# Tuning a nanobody against a BsuPI domain protein

The target is a bacterial protein containing an intracellular proteinase inhibitor BsuPI domain. Its binding site combines largely hydrophobic strands with loops that carry positive charges.

Target sequence: MLTGYLFSQEGRPFEITVTPRYVDEKRIVVNVQLTNLTNKPLDYLEGFLLERSSSRKLLDEKRVVLTAGYEPSLETGFASTKSMSYEVSKGKPNTYEFVISKLKFFGESKIFTWHPKAGYIRIE

Starting nanobody (VHH): EVQLVESGGGLVQPGGSLTLSCAASGFIDRGYVLAWYRQAPGKKRELVAGIFYDGATFYADSVKGRFTISRDNAKNSVYLQMNSLRAEDTAVYYCAAERRSVTSSSSDYDYWGQGTLVTVSS

Predicted complex (target, then binder):
């Protein structure tokens, strides 16, 4: 029983949701929410929010800091949310995605990027 | 739309070296990781090496110290330098541009090359 349950607990270290919401006919607000599912508090996490056309052309990229160094660490199980404003596409809807670029765990000096298959890759 | 074309595969003796190249026909932005995979007959496709837009690299344990991935953003290309080749490196090698976002469950926007065969044999 315990062994089978432990496999399910080794899931993804982050839960990320990107939710575009129309404010009016011309404006969209995109919420990026990250939940820390690791066993360590996050001191710092940033990434990029990418806006793409329906043909996958990159239209915009914005740096988003979800946990800043001057803020309390993002504890296990807690989430951080940031919002960014965009204009409504004239044609088919644009899409939005978030990619992690840098993170640092509480009490550690190393800076990582993250890849779902390779895990944490030290960059500083 | 991005197309990836691998080249540089061939027959090489154990201990030899080979450089694989992958040319992309479209811009690869920071939403993607460029990677090399390989698939030997009867085996699952496995990750070999990857490189981020910003230059960070990672490698499968089986190739660390022997293989080096690099990219040339001006030529929109990625390379795999393979040294100290062994029989178990024999496989079809694939170039890929994989989305690094975790907010999409679909692989419809991952791009894959058609593969280049590397045979390591006496």

Numbering runs sequentially along each chain, without an antibody scheme. All structures and binding effects here are computed rather than measured, and may be mistaken.

In the starting model, the binder's CDR1 pairs with the charges of target R52 and E61, CDR2 rests against target H115 and I121, and CDR3 follows the strand around target F98. Each variant is built on and compared with the incumbent, the best design so far.

## G31V/A56I

Does G31V/A56I compromise binding relative to the starting design?

Result: Yes, predicted binding is far worse, and both changes are dropped. Binder G31 grazes target L50, R52 and V99, while binder A56 grazes target T113 and I123. Branched side chains may crowd these spots, but the variant has no reliable pose to show which change matters.

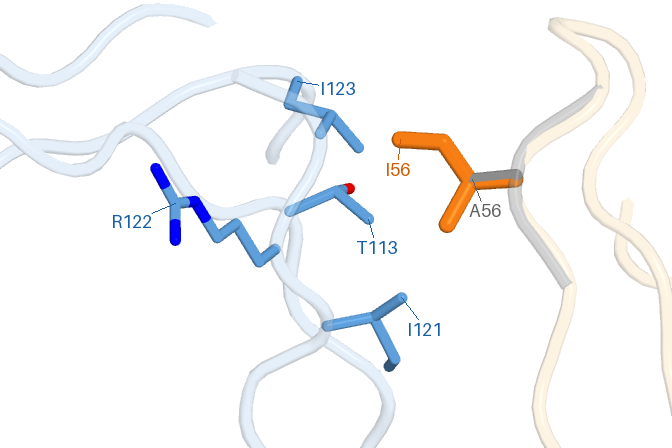
A56I is laid onto the earlier pose, with the old side chain gray, the new one orange and target T113, I121 and I123 blue. The close-ups each come from a single predicted structure, whose polar contacts are dashed; the text goes by what most predictions agree on, which may be fewer bonds.

## G31D/S101N

Should G31D/S101N go into affinity maturation?

Result: No, it is predicted to undermine binding severely. Binder S101 lies against target E97 and hydrogen-bonds to the backbone of target F98, but the variant cannot be placed with confidence. Both variants that replace binder G31 fare badly, suggesting a need for glycine, though neither isolates that change.

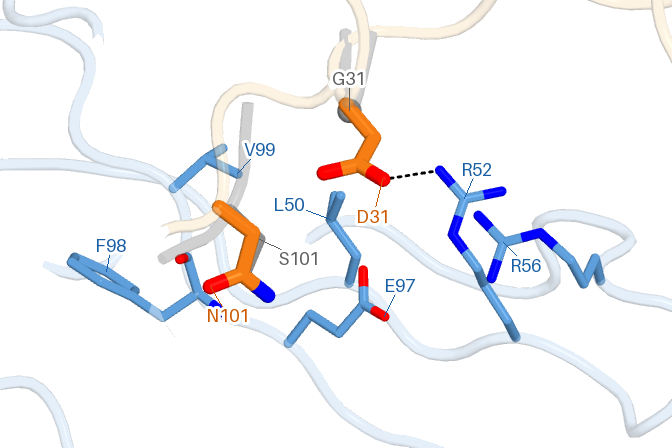
G31D/S101N is shown with target L50, R52, E97, F98 and V99.

## F52Y/F58T

On a budget that covers only improvements, does F52Y/F58T qualify?

Result: It doesn't; predicted binding falls sharply. Binder F52 contacts target T113, H115 and I121, and binder F58 contacts target H115, A118 and I121. Adding a hydroxyl to one ring and removing the other may disrupt this shared patch, although no dependable pose emerges to confirm it.

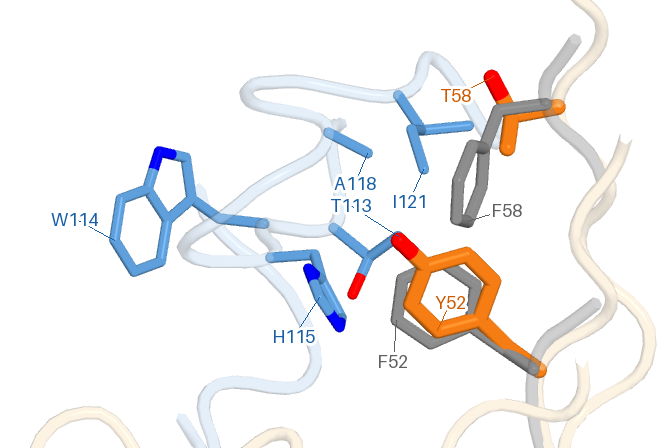
F52Y/F58T is shown with target T113, H115, A118 and I121.

## F52Q/V102M

Is F52Q/V102M beneficial for engaging the target?

Result: No, it is predicted to be detrimental. Binder Q52 hydrogen-bonds to target T113 but gives up the ring's contacts with target H115 and I121. Binder M102 keeps valine's contact with target W114 and also reaches target F14, I16 and I100. Elsewhere, binder Y37 loses its hydrogen bond to target K117. The losses may outweigh methionine's extra reach.

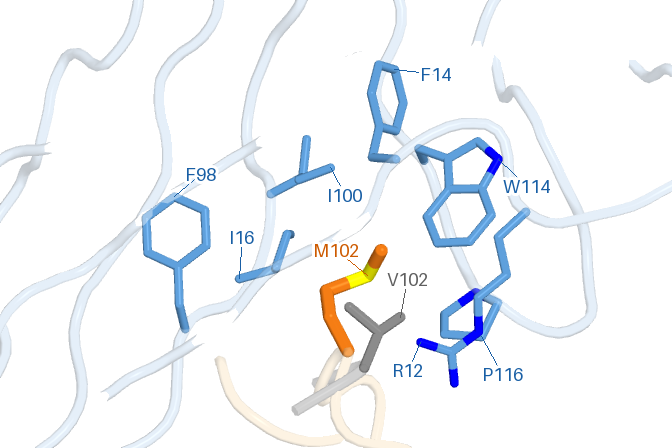
V102M is shown with target F14, I16, I100 and W114.

## F52Y/E98W

Does F52Y/E98W compromise binding relative to the incumbent?

Result: No, predicted binding roughly matches, and the incumbent stays. Binder Y52 keeps contact with target T113 and I121 but not H115. Binder W98 trades a salt bridge to target K117 for packing against target H115 and K117.

CDR3 gains backbone hydrogen bonds, while binder Y32, V33 and Y37 lose contacts, so the effects may cancel. Tyrosine's tolerance here hints that F58T contributes to the poor showing of F52Y/F58T.

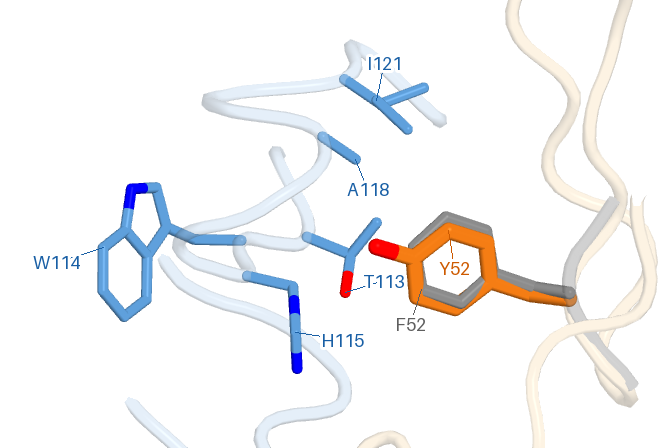
F52Y is shown with target T113, H115 and I121.

## T103S

Does T103S belong in an affinity-maturation round?

Result: It is optional; predicted binding seems unaffected, and the change is not kept. Without threonine's methyl group, binder S103 no longer rests on target I16 and V18. Target K117 meanwhile loses its hydrogen bond to binder Y37 and gains a salt bridge with binder D110. The methyl appears dispensable.

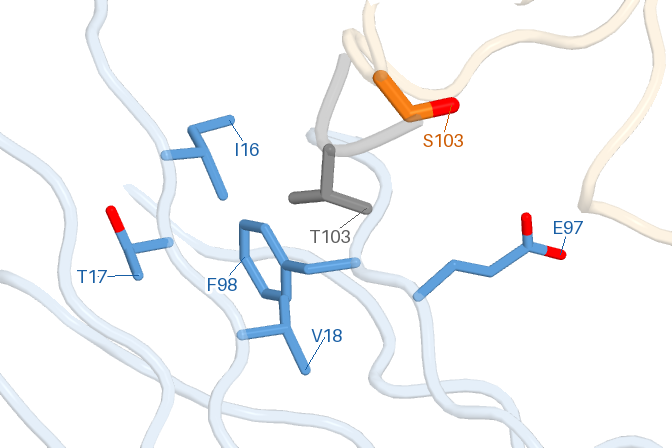
T103S is shown with target I16, V18 and E97.

## R100I

If only gains in binding earn a place, does R100I qualify?

Result: It qualifies; predicted binding rises, and this variant becomes the incumbent. Binder R100 touches target V99 and hydrogen-bonds to target T113 and the backbone of target I100. Isoleucine gives up those bonds and sits against target V99 and P116, a nonpolar surface that probably suits it better than a charged side chain.

Nearby, binder V102 gains a backbone hydrogen bond with target F98, and binder S101 a hydrogen bond to target E97. Target W114 now meets binder F52 instead of binder V102.

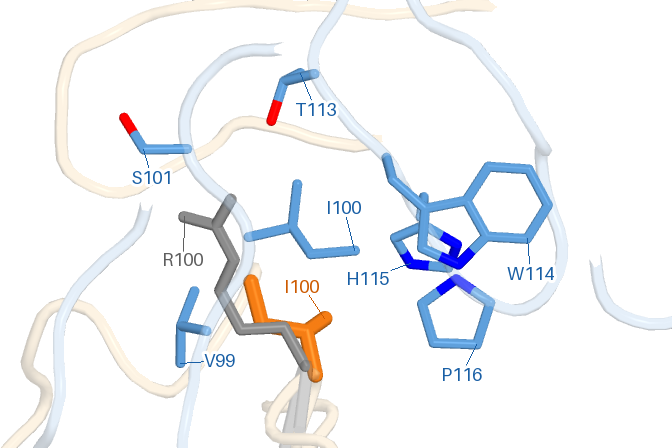
R100I is shown with target V99, I100, T113 and P116.

## D29Q/I100L

Can D29Q/I100L be regarded as beneficial?

Result: No, it is strongly detrimental to predicted binding. Binder Q29 still touches target L58, but the salt bridge to target R52 becomes a hydrogen bond. Binder L100 keeps target V99 and loses target P116. Binder R99 also sits near the like charge of target R52, and binder F52 loses target W114. Poorer charge pairing and poorer fit could both contribute.

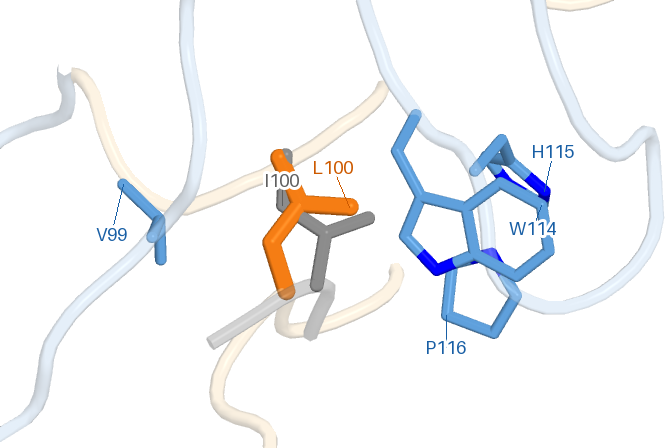
I100L is shown with target V99, W114 and P116.

## T103S/D108G

Does T103S/D108G weaken binding compared with the incumbent?

Result: No, it is a predicted improvement, and both changes carry forward. In the incumbent, binder T103 touches target V18 and E97; serine keeps only the latter. Binder D108 has no stable partner, while G108 brushes target R56, which loses contact with binder Y109.

These contacts do not explain the gain. The earlier neutral result for T103S points toward D108G, perhaps through loop flexibility, but it comes from a different background.

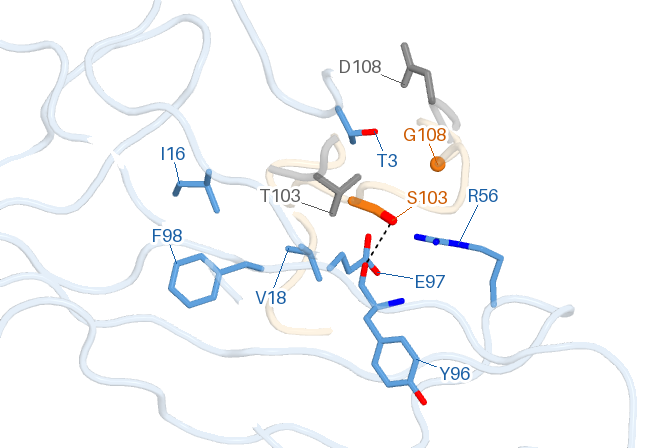
T103S/D108G is shown with target V18, R56 and E97.

## R99N/G108N

Should R99N/G108N go forward into affinity maturation?

Result: Yes, it is predicted to boost binding and becomes the incumbent. Binder R99 forms a salt bridge with target E97 but lies near positively charged target R56. Neutral N99 only skims both, which may relieve repulsion. Binder N108 loses glycine's faint contact with target R56.

The pose also shifts: binder S104 now meets target P20 and hydrogen-bonds to the backbone of target Y96, apparently extending the strand pairing. Neither change can be credited alone.

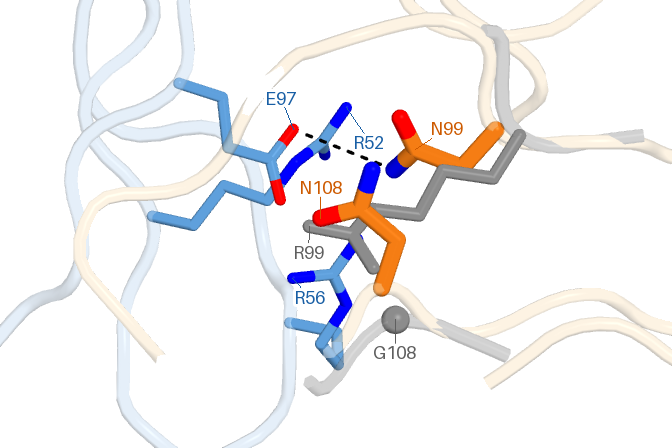
R99N/G108N is shown with target R52, R56 and E97.

## T57A

With room only for variants that improve binding, does T57A make the cut?

Result: It doesn't; predicted binding is flat. Threonine and alanine at binder position 57 both scarcely reach target I121, so trimming this side chain probably costs the interface little.

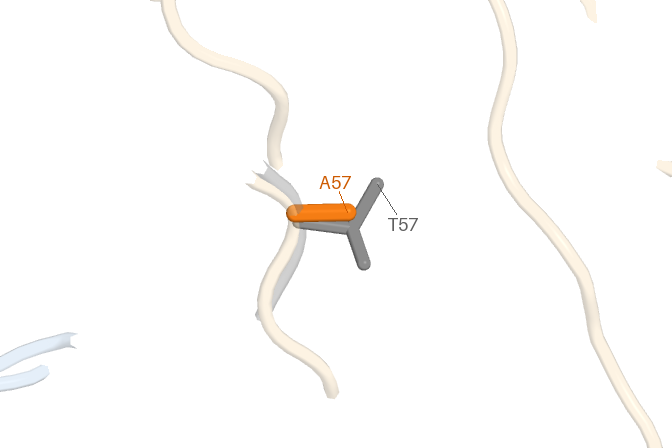
T57A is shown with no target residue close enough to draw.

## I100P/Y109T

Does I100P/Y109T benefit engagement of the target?

Result: No, it is predicted to be highly detrimental. In the incumbent, binder I100 covers target V99 and P116, and binder Y109 again lies against target R56. The variant yields no trustworthy pose. Proline may distort the CDR3 backbone, and threonine lacks a ring to lay against arginine, but their effects cannot be separated.

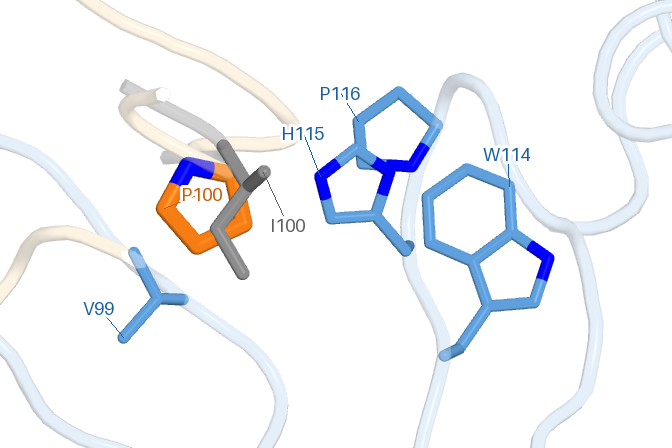
I100P is shown with target V99, H115 and P116.

## A56V

Does A56V compromise binding?

Result: No, it about matches the incumbent in the prediction and is not adopted. Valine turns binder A56's glancing contact with target I123 into packing, without evident benefit. Some added bulk is tolerated here, which casts more suspicion on G31V in G31V/A56I, although isoleucine is larger still.

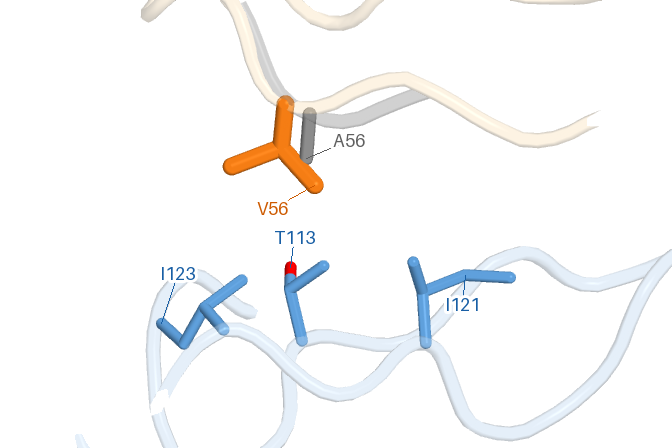
A56V is shown with target T113, I121 and I123.

## F58N/Y109W

Is F58N/Y109W worth taking into affinity maturation?

Result: No, it is predicted to undermine binding. Binder N58 retains target I121 but loses target H115 and A118, while binder W109 preserves the contact with target R56. CDR3 gains some packing, but binder Y37 and S101 lose hydrogen bonds and binder S104 leaves target V18. Loss of the F58 ring is a plausible cause, consistent with F52Y/F58T.

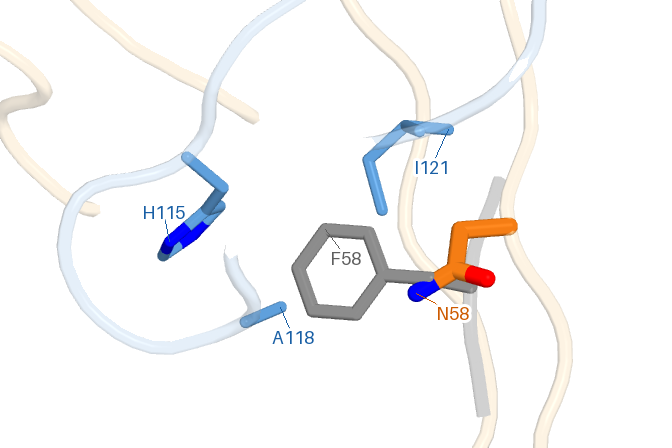
F58N is shown with target H115, A118 and I121.

## D29Y/Y109F

Does D29Y/Y109F merit a share of a budget reserved for improvements?

Result: It doesn't; predicted binding drops steeply. Binder D29 pairs with target R52 and touches target L58, while binder Y109 rests on target R56. The variant has no reliable pose. Since phenylalanine preserves the ring at 109, the lost charge at 29 is the likelier cause, echoing D29Q/I100L.

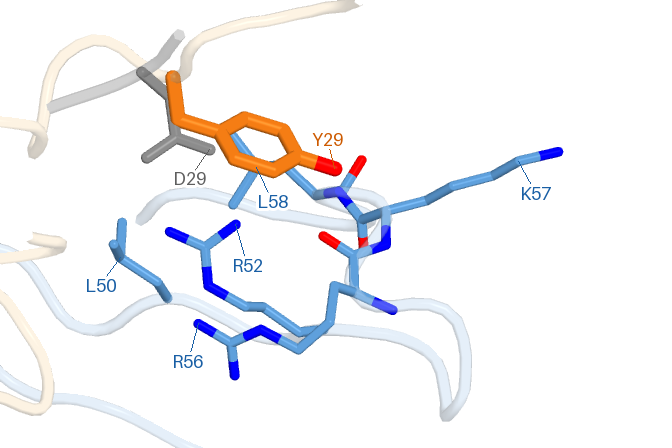
D29Y is laid onto the earlier pose beside target R52, R56 and L58.

## The resulting design

The best design is R99N/R100I/T103S/D108N. It has a confidently modelled interface and is predicted to bind far better than the start.

Final sequence: EVQLVESGGGLVQPGGSLTLSCAASGFIDRGYVLAWYRQAPGKKRELVAGIFYDGATFYADSVKGRFTISRDNAKNSVYLQMNSLRAEDTAVYYCAAENISVSSSSSNYDYWGQGTLVTVSS

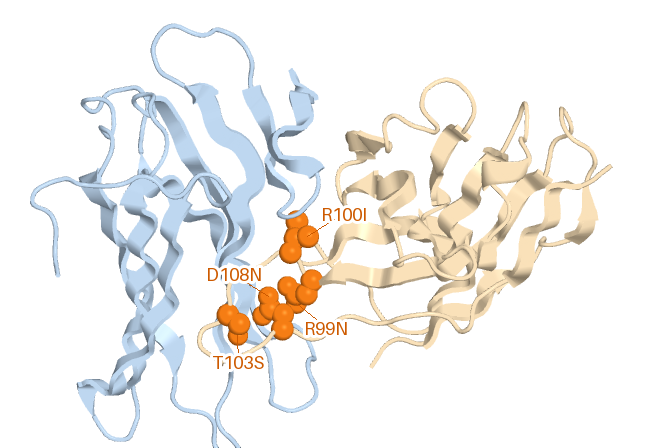
The final complex shows the target in pale blue and the binder in pale orange, with side chains that differ from the start as orange spheres.

## What this target wants from a binder

In CDR3, the predictions favor a loop that pairs with the target's strand, joining binder V102 to target F98 and binder S104 to target Y96 through their backbones. They favor isoleucine at binder position 100, against target V99 and P116, and probably a neutral residue at binder position 99, near target R56. Binder S101 adds a hydrogen bond to target E97.

In CDR2, they favor aromatic rings at 52 and 58, covering target H115 and I121. Around these, the favored design pairs opposite charges: binder D29 with target R52, binder R30 with target E61, and binder E98 with target K117. Binder Y32 and Y109 meet target R56, and binder Y37 hydrogen-bonds to target K117.

The predictions argue against replacing binder G31, removing the acid at 29, removing either CDR2 ring, or putting leucine or proline at 100. Each of these cautions is inferred from paired changes. Modest changes at binder positions 56, 57 and 103 make little predicted difference on their own.